Substitutions in a minibinder against a Streptomyces DUF6415 protein

The surface our binder covers is a mostly helical face, with an adjoining stretch of loop, on a DUF6415 family natural product biosynthesis protein from Streptomyces mexicanus. The binder has 81 residues and three helices. Every structure and binding outcome here is a computational estimate, and none has been measured.

Here is the target: MSPGSSAAGGQGQRLLDIAPMRRSALRLLGDAGPEPAPVEVEALIHRIRADVKALIPEVEKAAQARPDDDIARYCALACVGEAGLRLNARLTGAATPLSLARRLARCLFALCEHYESLAEPMVCVLCDGGITDGEDSAPYGQITETGVVKSSRAHRGCLPQRRFR

And here is the starting binder: MTILEVLLKILKILKKQFSNTDDEEDEIEREFKRFEEYLESVEANLEEDDEDDDYTTQEKLAKAFNKLFGKIEKELEKKKK

Predicted structure:
Amino acid sequence: MSPGSSAAGGQGQRLLDIAPMRRSALRLLGDAGPEPAPVEVEALIHRIRADVKALIPEVEKAAQARPDDDIARYCALACVGEAGLRLNARLTGAATPLSLARRLARCLFALCEHYESLAEPMVCVLCDGGITDGEDSAPYGQITETGVVKSSRAHRGCLPQRRFR
Amino acid sequence: MTILEVLLKILKILKKQFSNTDDEEDEIEREFKRFEEYLESVEANLEEDDEDDDYTTQEKLAKAFNKLFGKIEKELEKKKK
Repeated sequence: MSPGSSAAGGQGQRLLDIAPMRRSALRLLGDAGPEPAPVEVEALIHRIRADVKALIPEVEKAAQARPDDDIARYCALACVGEAGLRLNARLTGAATPLSLARRLARCLFALCEHYESLAEPMVCVLCDGGITDGEDSAPYGQITETGVVKSSRAHRGCLPQRRFR
Repeated sequence: MTILEVLLKILKILKKQFSNTDDEEDEIEREFKRFEEYLESVEANLEEDDEDDDYTTQEKLAKAFNKLFGKIEKELEKKKK
């Protein structure tokens, strides 16, 4: 008989630690501090690409767990698609390594935002009550100025009736 | 799904949220059609990004979607009054 701690209740999901990913992105997007040196830019590009590559499947999985009429699902999938394109981006024209790094950093930051937002329980935007799996809900709300949807659903019963129906 | 397919799906979802008035559908439908054409042009330009453009496609589209919402809300307000 093994010692009695081998089966922990509530198996924790293996979540990526996005805090260092967000810090790497903010190093390139923030106004604080000196502009990174070229060798630091190259190291950040390498790290950010690895982070984006790791985070894309996790954000995609979380988005696909949402209802198939969910705005937040598709906003996250659009972010995943753009990030995938940027992974393969090369310097073009007069673009600089720093400008490439910043575009990658914006993708990584947006992926981090979607990852955290999708991990939260769904909440009705009209009554602030939780929306549990299987409850009837519909899309409702607005896309934020940054493209991340913080609240996008409402209980079907909370929706205002249309005046024709 | 491609990026365009995802964006058109979002647009379809939002269009359903605002539709189903007879007179308003002509003007609202025209705005959604114009926006759909805009989305197709955005996808075509993804490979031609300017070096001066710091914003992601997602950020630019969020501004465009919110501008569309403002136009639609104004049209709905006119019809109510």

Each design makes substitutions in the best binder so far, which we call the template, and is compared with it.

Design 1. Judged against the template, glutamate in place of Met1 confers diminished predicted binding. Methionine, at the binder's tip, only grazes the target's Tyr74, yet with glutamate no reliable pose emerges. A charge may be unwelcome beside that aromatic ring, though so light a contact explains little.

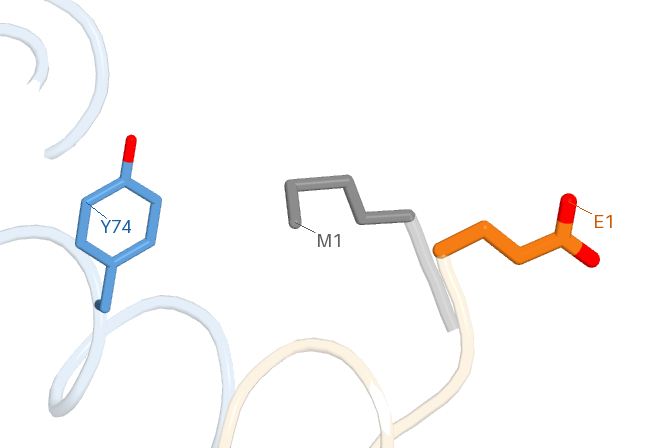
Glutamate in place of Met1 near the target's Tyr74, with the old side chain gray, the new one orange and the target blue. In every panel, a dashed line is a polar contact in that particular model; the text goes by what most predictions agree on, which may be fewer bonds.

Design 2. With glutamine in place of Ile3 and asparagine in place of Ile13, the interface is predicted to bind worse. In the template, these first-helix isoleucines both rest on the target: Ile3 on Gly81 and Glu82, and Ile13 on Asp69, Ile71, Tyr74 and Pro139. The variant finds no dependable pose. Polar amides probably replace that packing poorly, but we cannot apportion the loss between them.

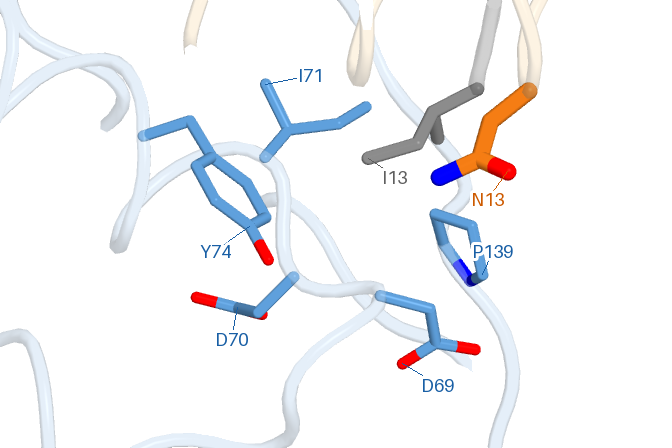
Asparagine in place of Ile13, laid onto the earlier pose, near the target's Asp69, Ile71, Tyr74 and Pro139.

Design 3. With alanine in place of Val6, predicted recognition of the target improves. Valine, in the first helix, touches the target's Tyr74, Leu77 and Ala78. Alanine keeps Leu77 and Ala78, while the binder's Thr57 gains packing against the target's Glu82. Perhaps the smaller side chain lets the helices settle together more comfortably. This becomes the template.

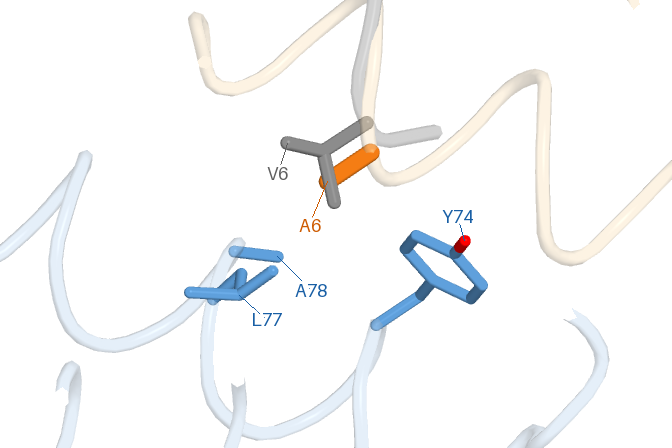
Alanine in place of Val6, with the target's Tyr74, Leu77 and Ala78.

Design 4. With methionine in place of Gln17, the modelled hold on the target is neither firmer nor looser. Glutamine, late in the first helix, hydrogen-bonds to the backbone of the target's Pro139. Methionine instead lies against Pro139 and Gly141, and the binder's Asp49 gains a salt bridge to the target's Arg103. The trade appears even, and we keep glutamine.

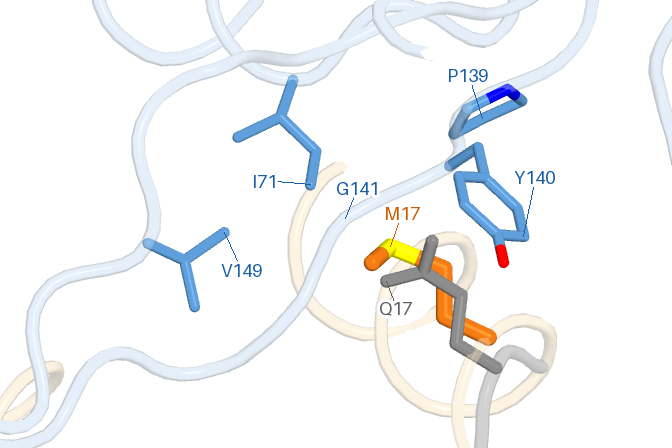
Methionine in place of Gln17, with the target's Pro139, Tyr140 and Gly141.

Design 5. All told, the variant with asparagine in place of Ile10 is predicted to bind far more weakly. Isoleucine sits midway along the first helix, against the target's Tyr74 and Cys75, and with asparagine the model cannot place the binder convincingly. Burying an amide on this largely nonpolar patch would probably cost it its water without supplying new partners.

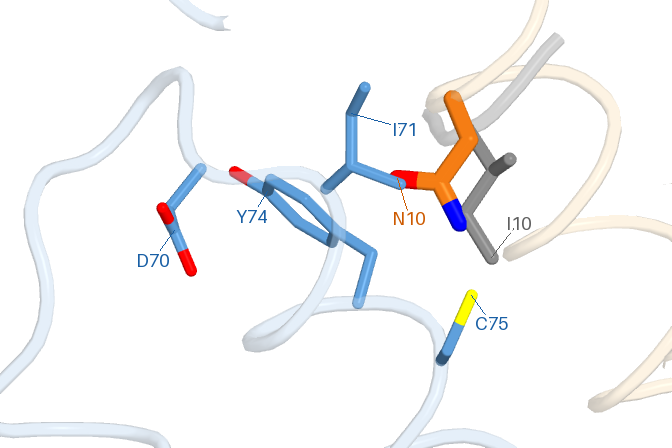
Asparagine in place of Ile10, near the target's Ile71, Tyr74 and Cys75.

Design 6. Serine in place of Asp22, together with histidine in place of Glu73, confers essentially no change in predicted binding. Neither original residue has a lasting target contact, nor does the new loop serine. Histidine, on the third helix, reaches the target's Ile143, Thr144 and Glu145. The binder's Gln17 and Asn66 also gain contacts, while its Ile3, Thr56 and Thr57 lose some packing. These shifts may cancel, and the template stands.

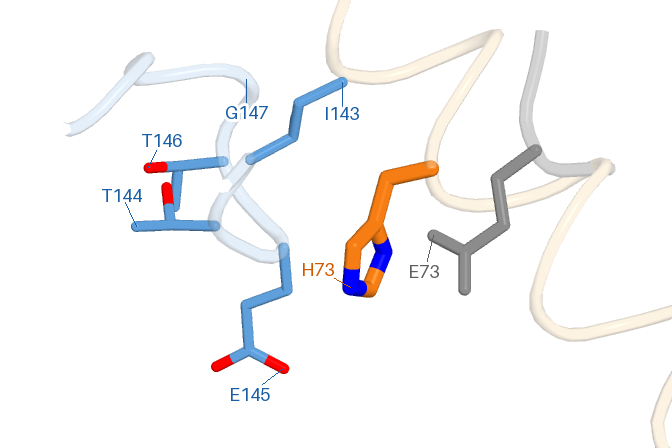
Histidine in place of Glu73, beside the target's loop from Ile143 to Gly147.

Design 7. For the variant with glutamine in place of Asp49, the modelled interface binds much as before. Aspartate, in the second helix, makes a backbone hydrogen bond to the target's Arg103, which glutamine merely brushes. The binder's Gln58 also loses contacts with the target's Cys79 and Glu82. The acidic side chain seems dispensable, but we gain nothing and keep it.

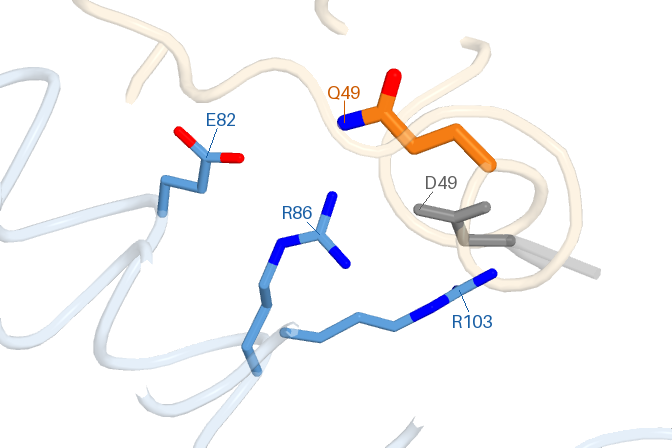
Glutamine in place of Asp49, with the target's Glu82, Arg86 and Arg103.

Design 8. With threonine in place of Ile10, predicted recognition is poorer than in the template. Again the packing on the target's Tyr74 and Cys75 gives way to an uncertain pose. Threonine branches like isoleucine, but is shorter and carries a hydroxyl. Its loss is milder than asparagine's, and together they suggest that this site needs nonpolar bulk.

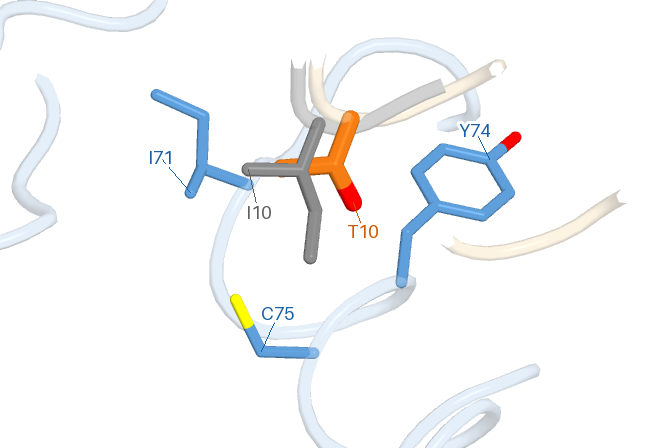
Threonine in place of Ile10, near the target's Ile71, Tyr74 and Cys75.

Design 9. With arginine in place of Asp50, the predicted hold is about as firm as the template's. Aspartate, at the end of the second helix, skims the target's Thr92, and arginine finds no regular partner. The binder shifts, with its Ile3 losing its packing while Ala6, Ile10 and Asp53 gain contacts. The sign of the charge seems to matter little here, and the template is unchanged.

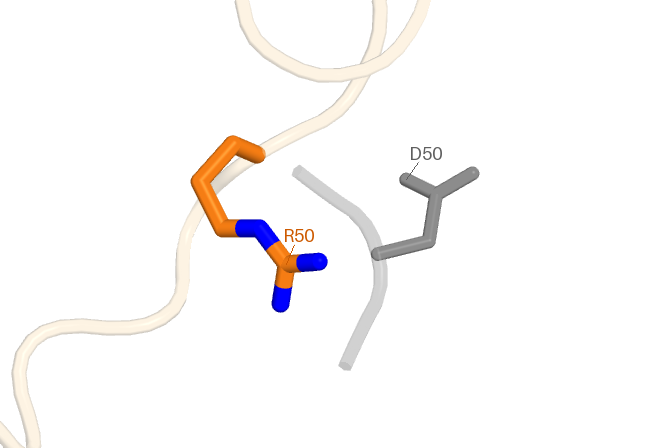
Arginine in place of Asp50, with the old binder laid onto the new pose and no target residue near enough to draw.

Design 10. Overall, the variant with isoleucine in place of Thr57 is predicted to bind more strongly. This position opens the third helix. Isoleucine gives up threonine's side-chain hydrogen bond to the target's Glu82, but keeps the backbone bond and the packing. The binder's Ala6 and Thr56 gain packing, while its Ile3 leaves the target's Leu85. Covering the glutamate's carbon stem may be worth more than the hydroxyl's bond. We carry Ile57 forward.

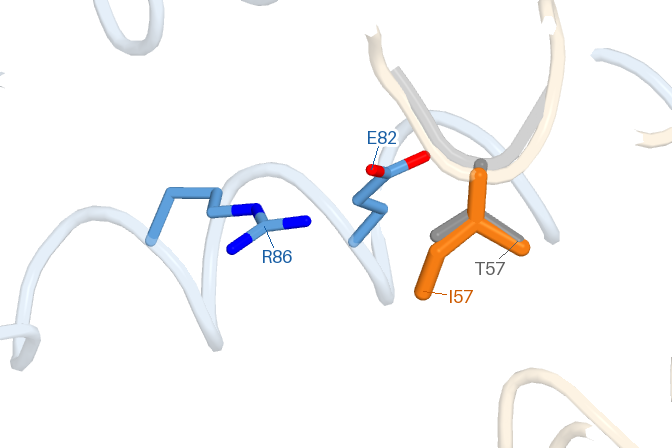
Isoleucine in place of Thr57, with the target's Glu82 and Arg86.

Design 11. Against this template, serine in place of Gln17 confers diminished predicted binding. Glutamine now rests on the target's Tyr140 and hydrogen-bonds to the backbone of Gly141. Serine keeps neither contact, and the binder's Ala6 loses the target's Tyr74. Since methionine was tolerated, reach probably matters more here than polarity.

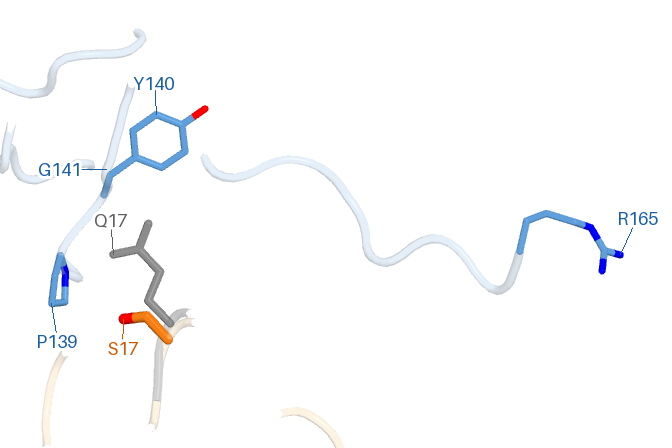
Serine in place of Gln17, near the target's Pro139, Tyr140 and Gly141.

Design 12. With valine in place of Ile13, the computed interface binds worse. Valine still meets the target's Asp69 and Pro139 but loses Ile71 and Tyr74, although the binder's Ile3 regains the target's Leu85. Both side chains are nonpolar and branched, so the missing carbon probably leaves this site underfilled.

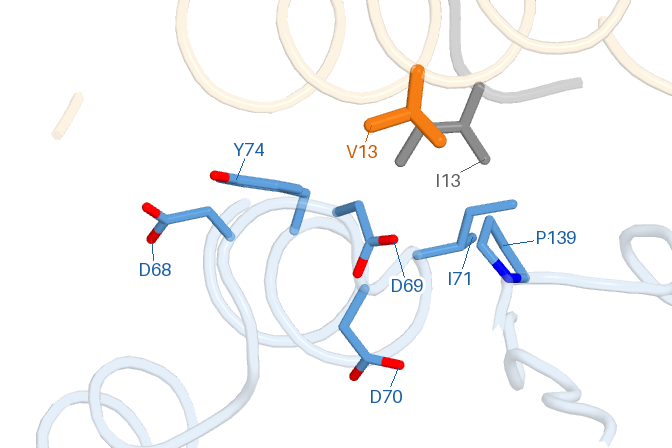
Valine in place of Ile13, with the target's Asp69, Ile71, Tyr74 and Pro139.

Design 13. With asparagine in place of Gln58, predicted recognition is poorer. Glutamine, early in the third helix, only lightly touches the target's Cys79 and Glu82 in this template. Asparagine hydrogen-bonds to Glu82, but the pose moves. The binder's Tyr55 gains the target's Arg86, while its Ile3, Ala6 and Ile10 all lose packing. The shorter amide may make its bond at the first helix's expense.

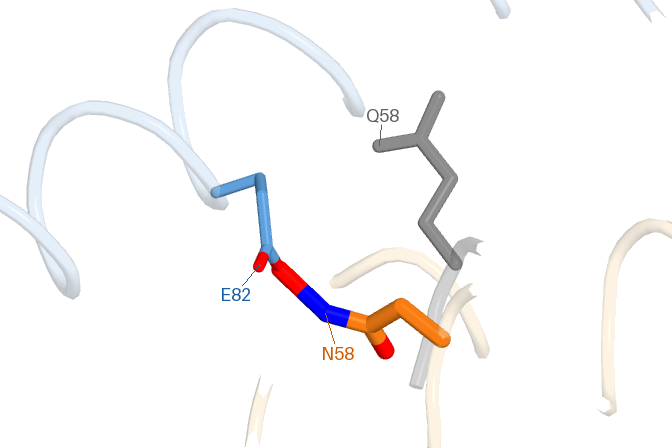
Asparagine in place of Gln58 beside the target's Glu82, with the old binder laid onto the new pose.

Design 14. With leucine in place of both Asp50 and Phe69, the modelled hold is firmer. Asp50 has no settled contact, whereas Leu50 packs against the target's Leu85 and Arg86 and makes a backbone hydrogen bond to Arg86. On the third helix, Leu69 keeps phenylalanine's contact with the target's Ile143 but drops Val149. The pose shifts, with gains for the binder's Ile3 and Asp49 and losses for its Leu14 and Thr56. The new nonpolar packing is a plausible cause, but neither leucine is tested alone. Both enter the template.

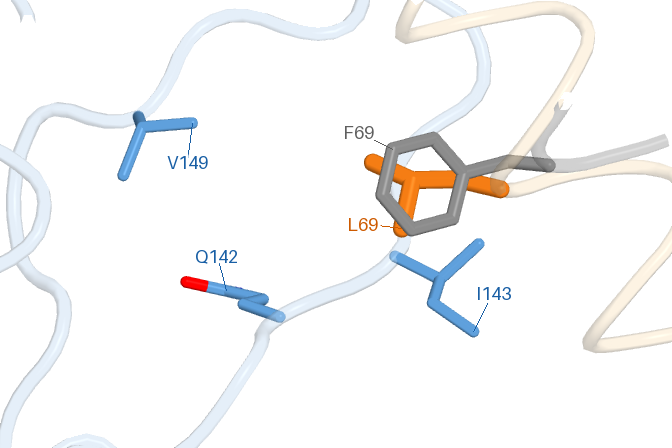
Leucine in place of Phe69, with the target's Gln142, Ile143 and Val149.

Design 15. All told, with alanine in place of Asn66 and isoleucine in place of Glu73, the binder is predicted to bind far more weakly. Both lie on the third helix. Asparagine brushes the target's Glu145 and Thr146, while alanine rests on Gly147. Glutamate has no persistent contact, and isoleucine just reaches the target's Ile143. These contacts do not explain so large a loss, and we cannot assign it to either substitution.

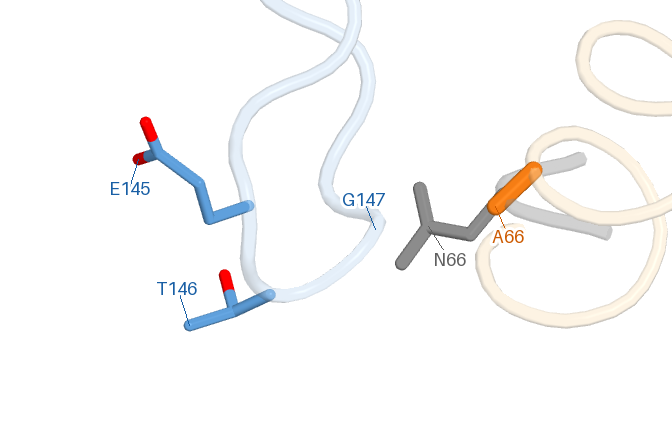
Alanine in place of Asn66, with the target's Glu145, Thr146 and Gly147.

Design 16. Judged against the template, lysine in place of Thr56 confers greatly diminished predicted binding. Threonine, in the loop before the third helix, leans on the target's Arg106, and lysine loses that contact. The binder moves, pulling its Ile3 off the target's Gly81, Glu82 and Leu85, despite gains at its Leu14 and Leu69. Charge repulsion could contribute, as could losing threonine's compact shape.

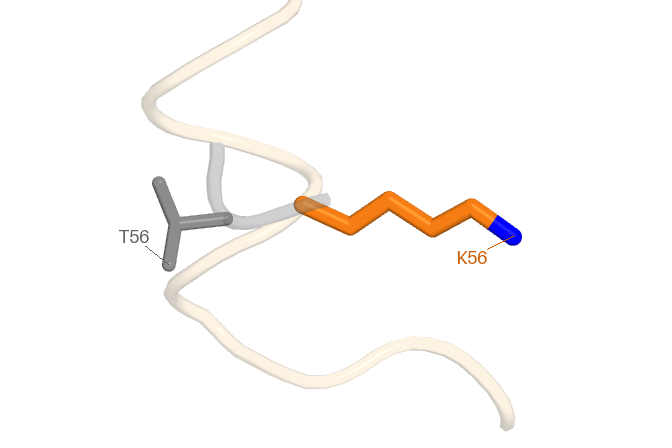
Lysine in place of Thr56, with the old binder laid onto the new pose and no target residue within drawing range.

Design 17. With serine in place of Thr56, the interface is predicted to bind far worse. Serine also loses the target's Arg106, the pose moves, and the binder's Ile3 loses the same packing, though its Ile10 gains the target's Ile71. Serine is uncharged and keeps the hydroxyl, so repulsion cannot explain both results. Threonine's methyl-bearing branch probably helps seat this loop.

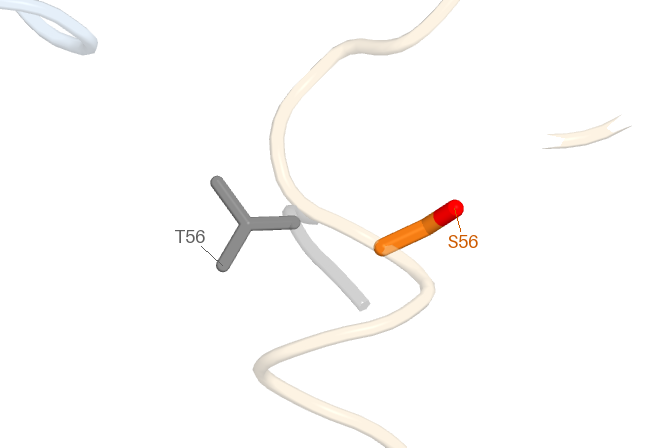
Serine in place of Thr56, with the old binder laid onto the new pose and no target residue close enough to show.

Design 18. With proline in place of Asp54, predicted recognition is poorer than in the template. This loop position keeps its backbone hydrogen bond to the target's Arg106, and the binder's Leu14 gains packing. However, the binder's Asp53 loses its salt bridge to the target's Arg103, Asp49 its bond to Arg86, and Ile3 its contact with Leu85. Proline's rigid ring may distort the loop and displace its neighbors.

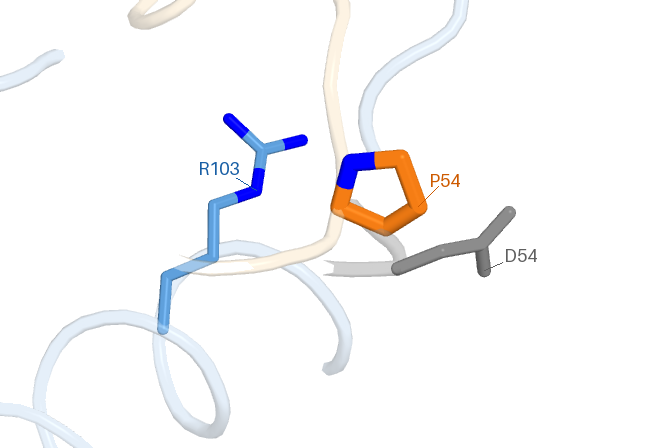
Proline in place of Asp54, near the target's Arg103.

Our best binder is therefore design 14, which carries Ala6, Leu50, Ile57 and Leu69. It has a confidently modelled interface and is predicted to bind far better than the start.

Here is its sequence: MTILEALLKILKILKKQFSNTDDEEDEIEREFKRFEEYLESVEANLEEDLEDDDYTIQEKLAKAFNKLLGKIEKELEKKKK

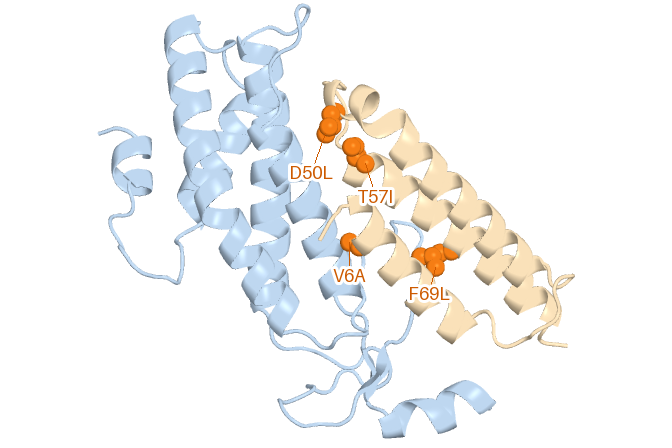
The final complex, with the target pale blue, the binder pale orange and side chains that differ from the start as orange spheres.

So what does this target want? The predictions favor a nonpolar first helix, closely fitted to the target's surface around Ile71, Tyr74, Cys75, Leu77 and Ala78. On the binder, that means full-sized isoleucines at 10 and 13, a small alanine at 6, and methionine over glutamate at 1. Ile3 packs nearby, though it is never varied alone. Position 17 needs enough length to reach the target's loop from Pro139 to Gly141.

Around the target's Glu82, Arg103 and Arg106, the predictions favor a binder with threonine at 56, isoleucine at 57 and glutamine at 58, preceded by an acidic loop whose backbone and Asp53 engage the arginines. Leucines at 50 and 69, meeting the target's Leu85 and Ile143 respectively, are favored as a pair. The predictions argue against polar residues on the first helix's packing face, shorter side chains at 13, 17, 56 or 58, lysine at 56, proline at 54, and the combination of Ala66 with Ile73.